# Substitutions in a minibinder against a betaproteobacterial globin

The target is a globin domain-containing protein from Betaproteobacteria.

Target sequence: MNTDQIRMLQESWALVAPNGEAAIASFYQRLFEIDPSTRPLFRSVDASRQHVRLVQALTTTIGSLARPEELLPMLEQLGRRHAGYGVSDSHFDSVGQALLWTLAQGLGEAWSGELEAAWIDAYGVVSEVMRRAMNDQRSAAPSPAFHVRALEAARAENGGV

Starting binder sequence: DEEREELKAEAVEAAKEDPDGLFVYQQVAEELGDEELLDGYDVLVEELAEKMGMSEELVRMFVEWSSVFFSFFRAR

Structure prediction before any mutation:
């Protein structure tokens, strides 16, 4: 991606982010319409705290596009984590389609073919890095069992509430 | 309670090793509702970022995305 594309992504996200929670709700509705197989994967989509975290994660990711030497290693680690979640390549495609639709709705007349191309390119880079790391992890030894045990133990201690 | 304190100590040690450990730390802190762990998160972010030579912002981004994905993509 070039400097102009990065600026366009950052400026357009700045227009959407103030209403980001509403945008995220529309994103999930669209995603489930496009690909119903994603519905079981998103059990807490109505939790406002998760919407805030998603907006924050997107804001930081977009703000970091000009620093690929720092961003890419973290995206690779995220992709490796997906190997344990049962995510498929088709899920990345469905998410991409829902993301683009949501941005088009949120930006209205500010949405353009040039802006769409920039978002497609950005999502293509992010998804390619993550998918490659996910596939590499599937051929490696299992990740740390402690993290799974710790999360299960914490939930059991809280009584599942 | 001994099991709860052992879990908390393990979460602190995991958080010092890598960003996956810091993600687990945050999840344990939130699941238990433990103020000591919640208050310690920012310090652990700073320490891990310095250890890795990365910005705190990117370390937080990793944990935020991991939290979002974990709540979305739960293994059975």
């Amino acid at each position: 991606m070039n400097t102009d594309q990065i600026r366009m992504l950052q400026e357009s996200w700045a227009l959407v982010a103030p209403n980001g929670e509403a945008a995220i709700a529309s994103f999930y509705q669209r995603l489930f319409e496009i690909d119903p197989s994603t519905r079981p994967l998103f059990r807490s989509v109505d939790a406002s705290r998760q919407h805030v975290r998603l907006v924050q994660a997107l804001t930081t990711t977009i703000g970091s596009l000009a620093r690929p030497e720092e961003l890419l290693p973290m995206l690779e680690q995220l992709g490796r984590r997906h190997a344990g979640y049962g995510v498929s390549d088709s899920h990345f495609d469905s998410v991409g389609q829902a993301l683009l639709w949501t941005l088009a709705q949120g930006l209205g007349e500010a949405w353009s073919g040039e802006l769409e191309a920039a978002w497609i390119d950005a999502y293509g880079v992010v998804s390619e890095v993550m998918r490659r790391a996910m596939n590499d992890q599937r051929s490696a030894a299992p990740s740390p069992a402690f993290h799974v045990r710790a999360l299960e133990a914490a939930r059991a201690e809280n009584g599942g509430v | 309670d001994e099991e709860r304190e052992e879990l908390k100590a393990e979460a602190v040690e995991a958080a010092k090793e890598d960003p996956d450990g810091l993600f687990v730390y945050q999840q344990v802190a939130e699941e238990l509702g433990d103020e000591e762990l919640l208050d310690g998160y920012d310090v652990l972010v700073e320490e891990l970022a310095e250890k890795m030579g990365m910005s705190e912002e990117l370390v937080r981004m990793f944990v935020e995305w991991s939290s979002v994905f974990f709540s979305f993509f739960r293994a059975r």

All structures and binding outcomes here are computational predictions, and none comes from an assay.

## 1. Binder position 70

With histidine in place of Phe70, the mutant is a better predicted binder and becomes the parent. Phenylalanine packs against the target's Tyr85 and Leu151, whereas histidine hydrogen-bonds to the target's Arg155 and makes a backbone hydrogen bond to its Arg43. A ring with polar nitrogens may suit this partly charged surface better. An unfavorable approach between binder Arg74 and target Arg155 also disappears.

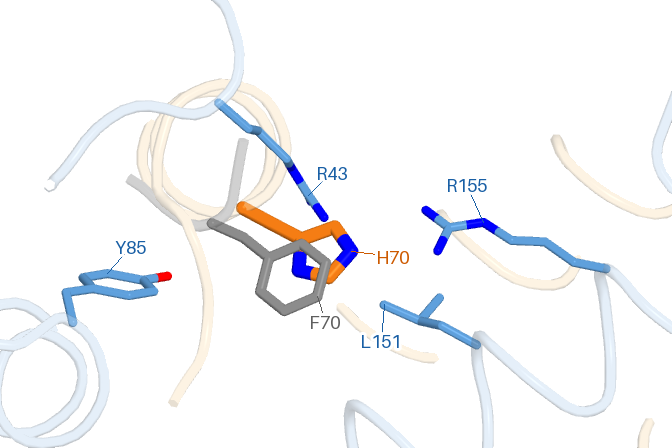
Histidine (orange) in place of Phe70 (gray), with target residues Arg43, Tyr85, Leu151 and Arg155 in blue. Throughout, dashed lines are the polar contacts of just the one model drawn; the description keeps to bonds found in a majority of the models.

## 2. Binder positions 67 and 72

Glutamate in place of Ser67, with histidine in place of Phe72, comes out behind in the prediction, so the parent stays. Position 67 trades a hydrogen bond to target Arg53 for packing against it and a salt bridge to target Arg49. His72 keeps the target's Tyr28 and Gln50 as neighbors and gains Leu54, but loses Phe42, Val45 and His51. This largely nonpolar pocket may prefer phenylalanine, though either substitution could be responsible.

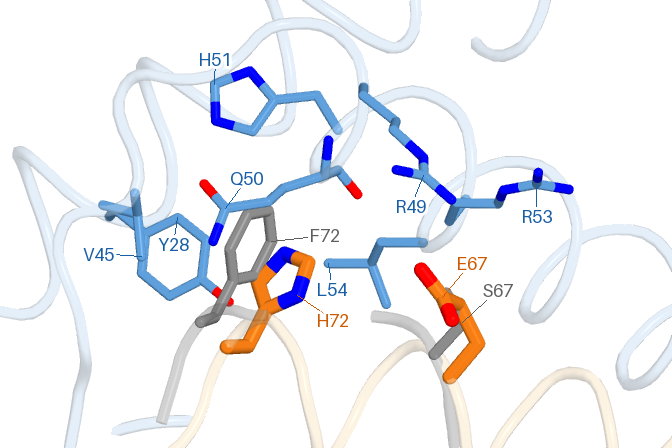
Glutamate in place of Ser67 and histidine in place of Phe72, near target Tyr28, Val45, Arg49, Gln50, His51, Arg53 and Leu54.

## 3. Binder positions 23 and 24

Isoleucine in place of Phe23 and tryptophan in place of Val24 are together predicted to be severely damaging, and neither is kept. In the parent, Phe23 lies against the target's Arg81 and Leu151, and Val24 against its His147. The mutant cannot be placed reliably on the target, so its contacts are unknown. Losing a flat ring could leave a gap, while tryptophan could crowd a space suited to valine.

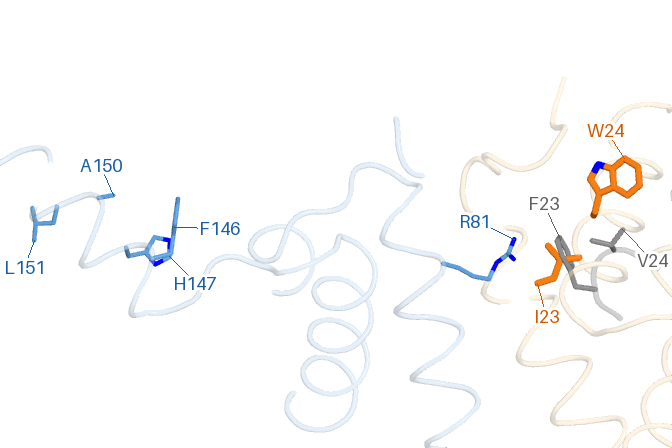
Isoleucine in place of Phe23 and tryptophan in place of Val24, near target Arg81, His147 and Leu151.

## 4. Binder positions 23 and 57

This mutant carries tyrosine in place of Phe23 and lysine in place of Glu57. It is far less likely to bind, by the model, and is dropped. The parent's Glu57 touches target Thr60 and forms a salt bridge with target Arg67, which lysine would be expected to repel. Tyrosine also adds a hydroxyl near the target's Arg81 and Leu151. With no dependable structure, the two effects cannot be separated.

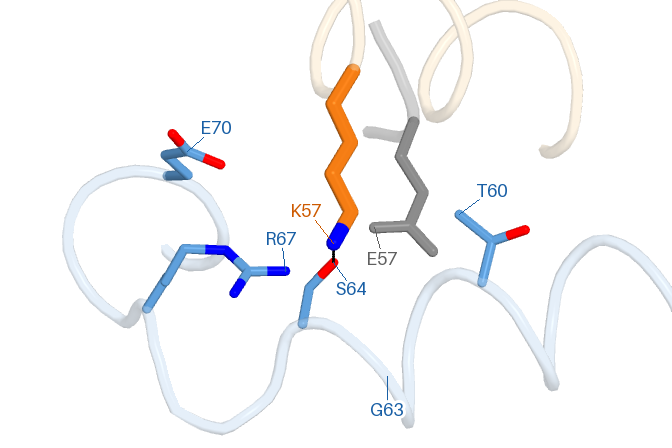
Lysine in place of Glu57, near target Thr60, Ser64, Arg67 and Glu70.

## 5. Binder positions 69 and 74

Putting asparagine in place of Phe69 and isoleucine in place of Arg74 gives a much poorer predicted binder, and the parent stands. Phe69, in the binder's fourth helix, nestles against the target's Leu78, His82 and Tyr85. Arg74, in the binder's tail, hydrogen-bonds to the target backbone at Pro40 and Leu41 and rests on Arg43. The mutant's binding mode is uncertain, but it gives up both a large nonpolar ring and a side chain able to donate hydrogen bonds.

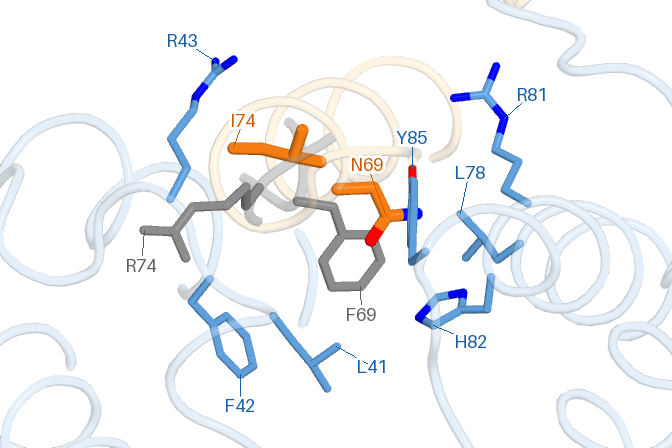
Asparagine in place of Phe69 and isoleucine in place of Arg74, near target Leu41, Arg43, Leu78, His82 and Tyr85.

## 6. Binder positions 3 and 69

Alanine in place of Glu3, combined with valine in place of Phe69, falls far behind in the prediction and is set aside. No reliable complex emerges. Removing Glu3 should ease repulsion from target Glu157, so suspicion falls on valine. It is nonpolar, but probably too short to span the target's Leu78, His82 and Tyr85.

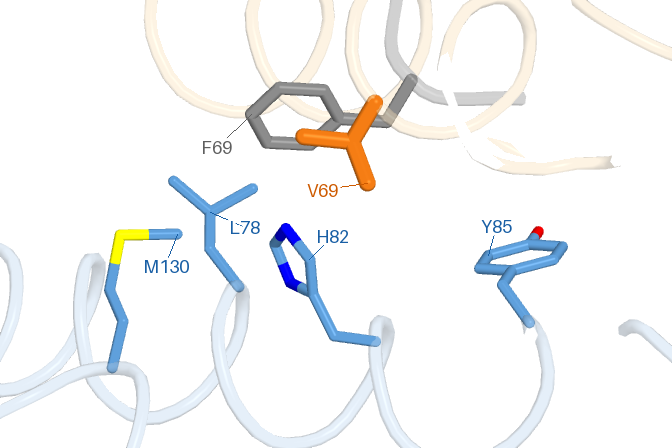
Valine in place of Phe69, near target Leu78, His82, Tyr85 and Met130.

## 7. Binder positions 14 and 69

Tryptophan in place of Ala14 and tyrosine in place of Phe69 make a mutant that is much less likely to bind, by the model. The parent is retained. Ala14, in the binder's first helix, touches target Phe146, where tryptophan may not fit. Tyrosine preserves the ring at position 69 but brings a hydroxyl that would need room and a partner. The model cannot settle on a complex, leaving both explanations open.

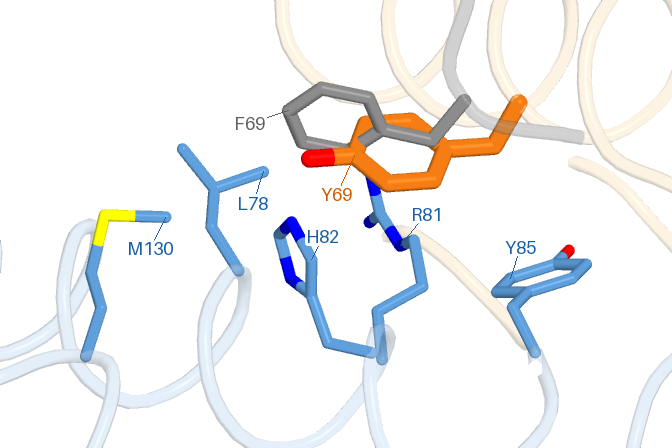
Tyrosine in place of Phe69, near target Leu78, Arg81, His82, Tyr85 and Met130.

## 8. Binder positions 23 and 69

Leucine in place of both Phe23 and Phe69 is predicted to be highly damaging, and the pair is discarded. The parent's rings contact neighboring parts of the target: Arg81 and Leu151 for Phe23, and Leu78, His82 and Tyr85 for Phe69. The mutant has no trustworthy placement. Since leucine is also hydrophobic, size and flatness may matter at one or both sites.

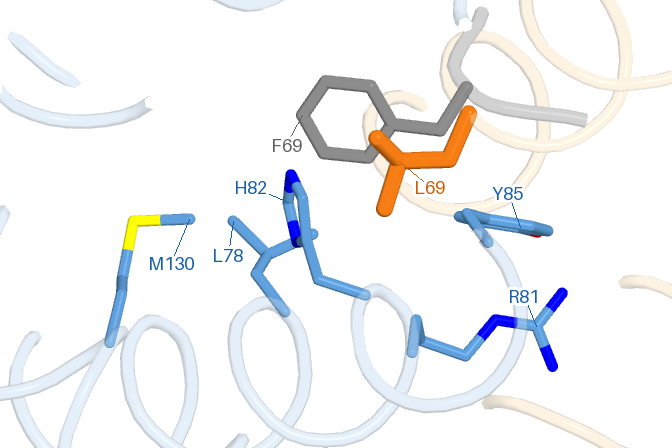
Leucine in place of Phe69, near target Leu78, Arg81, His82, Tyr85 and Met130.

## 9. Binder position 67

Aspartate in place of Ser67 yields a poorer predicted binder and is not carried forward. Serine's hydrogen bond to target Arg53 becomes a salt bridge, and binder Trp65 gains a hydrogen bond to the backbone of target Ala57. These contacts do not explain the loss. Both acidic residues tried here form salt bridges in mutants that fall behind, so the cost of stripping water from a carboxylate may outweigh the pairing.

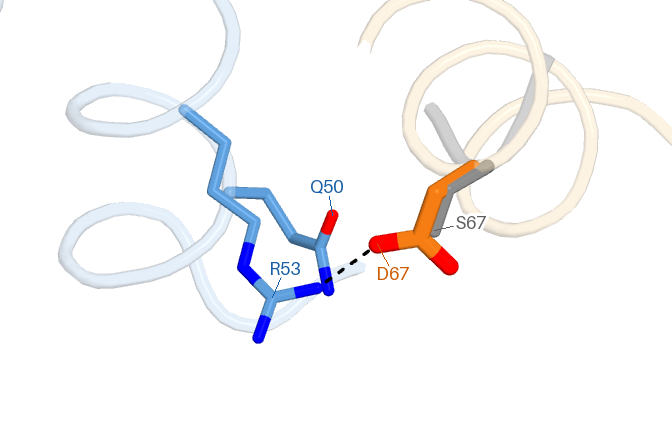
Aspartate in place of Ser67, near target Gln50 and Arg53.

## 10. Binder positions 31 and 74

With tyrosine in place of Glu31 and aspartate in place of Arg74, the mutant comes out far behind in the prediction, leaving the parent unchanged. Glu31, in the binder's second helix, forms a salt bridge with target Arg155, packs on Ala154 and makes a backbone hydrogen bond to Asn158. Tyrosine cannot supply that charge, and aspartate cannot replace arginine as a donor to the backbone of target Pro40. Either loss could matter, and the mutant's structure is too uncertain to say which.

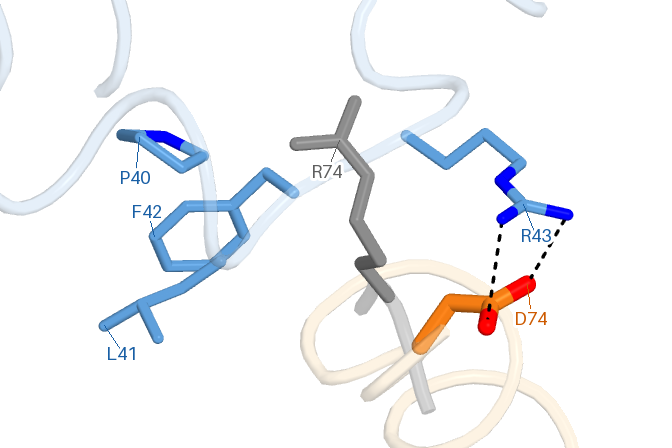
Aspartate in place of Arg74, near target Pro40, Leu41, Phe42 and Arg43.

## 11. Binder positions 31 and 61

Alanine in place of Glu31, alongside lysine in place of Met61, is predicted to be very damaging and is rejected. No credible complex is found. Alanine again removes the charge that pairs with target Arg155. Met61 sits among the target's Thr60, Thr61, Leu71 and Met74, an uncharged patch where burying lysine would probably be costly.

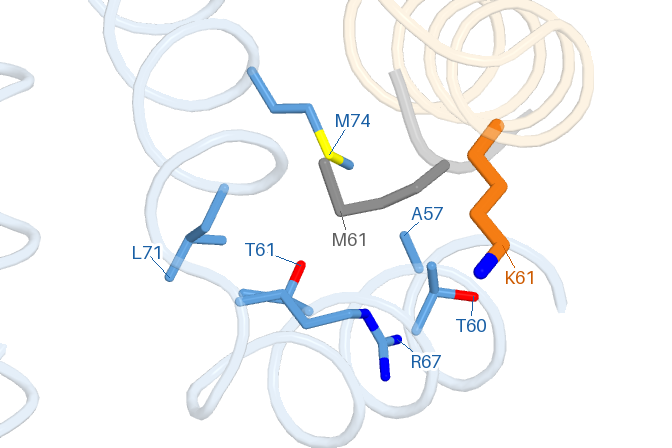
Lysine in place of Met61, near target Thr60, Thr61, Leu71 and Met74.

## 12. Binder positions 20 and 62

Here threonine is in place of Asp20 and glutamine in place of Phe62. The result is a far poorer predicted binder, so the parent continues. Asp20 forms a salt bridge with target Arg81, hydrogen-bonds to Gln77 and touches His147, while Phe62 covers the target's Met74, Gln77 and Leu78. The mutant cannot be positioned with confidence, plausibly because it sacrifices both a charge pair and nonpolar packing along the same target helix.

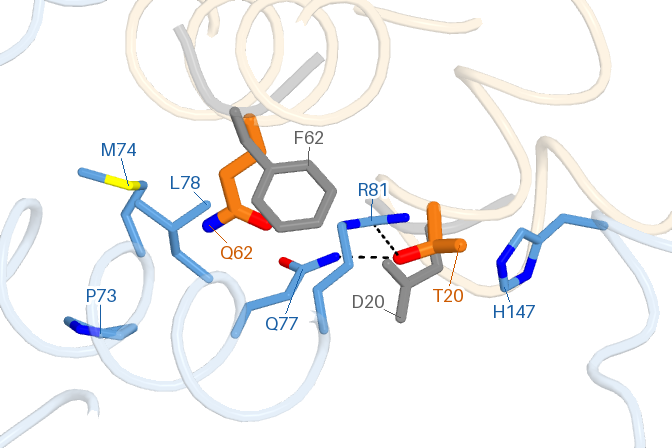
Threonine in place of Asp20 and glutamine in place of Phe62, near target Met74, Gln77, Leu78, Arg81 and His147.

## 13. Binder positions 1 and 71

Tyrosine in place of Asp1 and glycine in place of Ser71 leave the mutant far less likely to bind, by the model, and both are dropped. Asp1 offers only a like charge near target Glu157, whereas Ser71 packs on target Gln50 and makes a backbone hydrogen bond to Arg43. Glycine might loosen the end of the binder's fourth helix, but there is no reliable structure to support this or to clear the tyrosine.

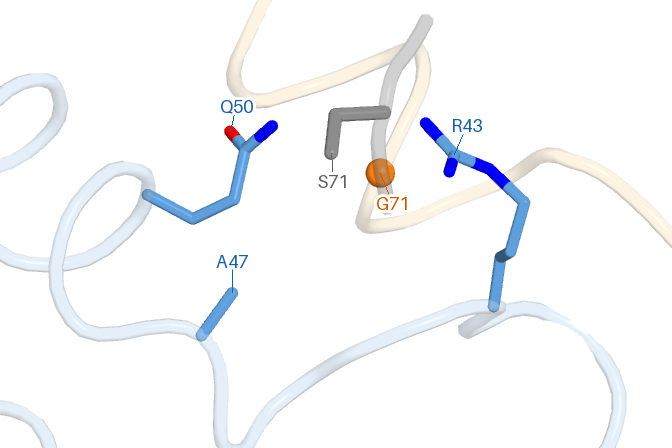
Glycine in place of Ser71, near target Arg43, Ala47 and Gln50.

## 14. Binder position 69

On its own, leucine in place of Phe69 comes out behind in the prediction and is not adopted. Losing the ring against the target's Leu78, His82 and Tyr85 is enough to leave the binding mode uncertain, which suggests that this site needs phenylalanine's shape. The setback is smaller than in mutant 8, so leucine at position 23 probably added to the damage there.

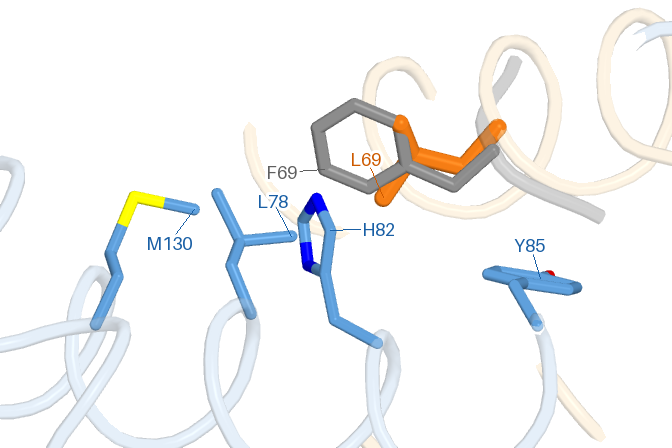
Leucine in place of Phe69, near target Leu78, His82, Tyr85 and Met130.

## 15. Binder positions 3 and 64

Arginine in place of Glu3, with asparagine in place of Glu64, is predicted to be advantageous, and this mutant becomes the parent. Arg3 only grazes target Glu157, but replaces a repelling charge with an attracting one. Glu64 makes little contact with the target's Arg53, Gln56 and Ala57, whereas the shorter, neutral asparagine settles against Arg53 and Ala57. Either substitution, or both, may supply the gain.

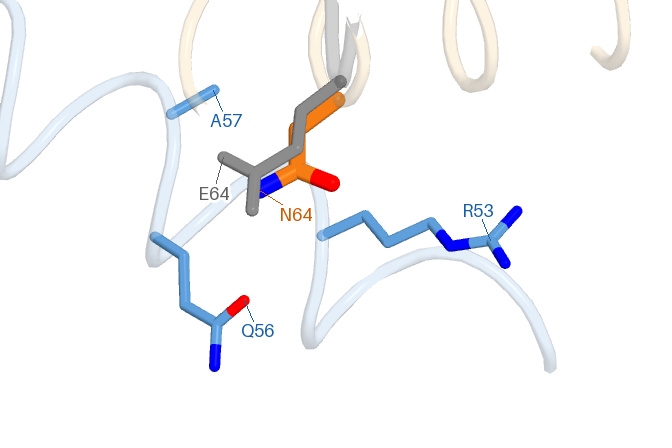
Asparagine in place of Glu64, near target Arg53, Gln56 and Ala57.

## 16. Binder positions 62 and 65

With tyrosine in place of Phe62 and phenylalanine in place of Trp65, the mutant is more likely to bind, by the model, and takes over as the parent. Tyr62 preserves the packing on the target's Met74, Gln77 and Leu78. Phe65 gives up a hydrogen bond to target Thr61 but adds Leu54 to its contacts with Ala57, Leu58 and Leu78. Binder Ser67 and Val68 also engage target Gln50, while binder Met61 loses some packing. The smaller ring may seat the helix better, although neither substitution is tested alone.

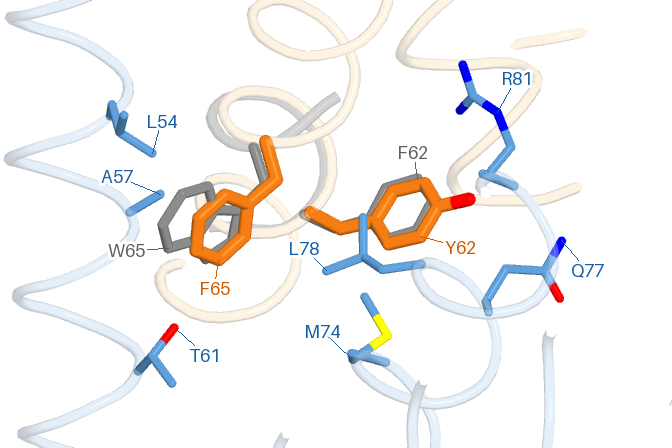
Tyrosine in place of Phe62 and phenylalanine in place of Trp65, near target Leu54, Ala57, Thr61, Met74, Gln77 and Leu78.

## 17. Binder position 30

Aspartate in place of Glu30 makes a much poorer predicted binder, and glutamate stays. Both form salt bridges with the target's Arg49 and Arg53, so those contacts do not account for the drop. Binder Ser67 loses its backbone hydrogen bond to target Gln50 and its packing on Arg53, though new contacts appear elsewhere. The shorter side chain may hold its partners only by disturbing the surrounding fit.

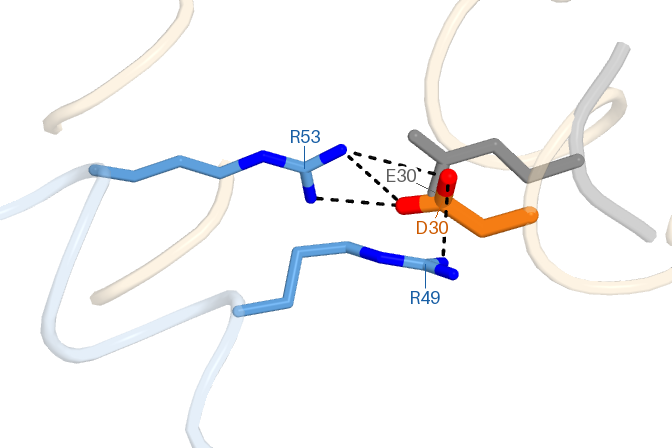
Aspartate in place of Glu30, near target Arg49 and Arg53.

## 18. Binder position 55

Proline in place of Ser55 is predicted to be damaging and is not kept. Serine, in the loop before the binder's fourth helix, only brushes the target's Arg67 and Glu70, while proline packs on Glu70. However, binder Pro19 loses target Met74, and binder Phe72 loses a backbone hydrogen bond to target Arg43 and its packing on Ser44. A stiffer loop may shift the helix at the expense of its far end.

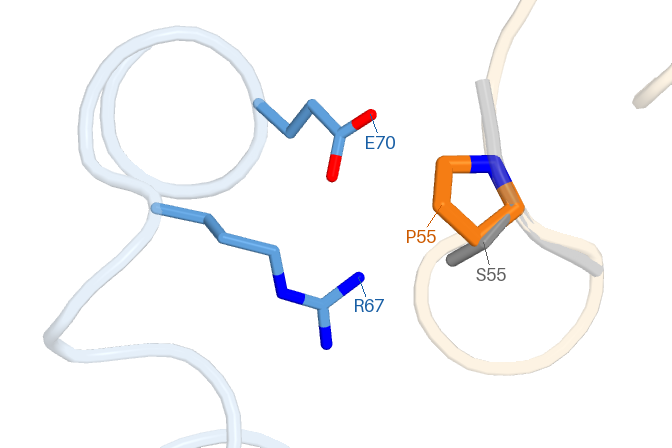
Proline in place of Ser55, near target Arg67 and Glu70.

## The resulting design and what the target favors

The best design is mutant 16, a far better predicted binder than the start, with a confidently modelled interface. It carries arginine in place of Glu3, tyrosine in place of Phe62, asparagine in place of Glu64, phenylalanine in place of Trp65 and histidine in place of Phe70.

Final binder sequence: DERREELKAEAVEAAKEDPDGLFVYQQVAEELGDEELLDGYDVLVEELAEKMGMSEELVRMYVNFSSVFHSFFRAR

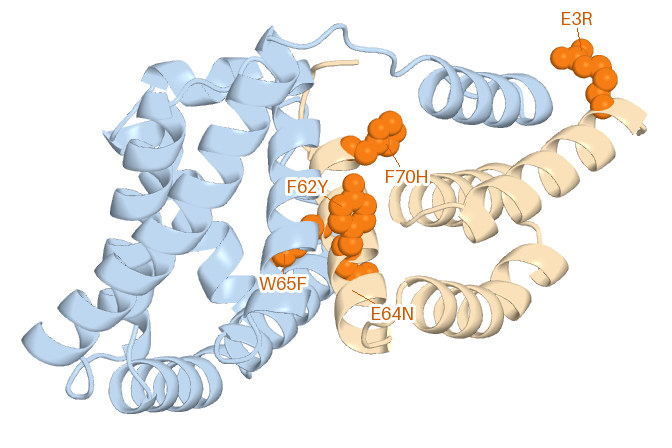
The whole final complex, with the target pale blue, the binder pale orange and the side chains that differ from the start as orange spheres.

The predictions favor an aromatic face on the binder's fourth helix: Tyr62 on target Met74 and Leu78, Phe65 on target Leu54 and Leu58, Phe69 against target His82 and Tyr85, and Phe72 beside target Tyr28 and Phe42. The evidence is firmest for Phe69, where even leucine falls short. Binder Phe23 and Met61 also appear worth keeping, though they are changed only in pairs.

Around this face, the model favors well-placed polar groups. Binder Asp20, Glu30 and Glu31 pair with target arginines, and Glu30 appears to need its full length. Binder His70 hydrogen-bonds to target Arg155, Arg74 holds the target backbone around Pro40, and Arg3 forms a salt bridge with target Glu157 in the final model. Small, neutral residues appear to suit binder positions 64 and 67.

The predictions argue against an acidic residue at binder position 67, aspartate at 30, proline at 55 and smaller side chains at 69. On this target, an extra salt bridge or packing contact does not by itself make a better predicted binder.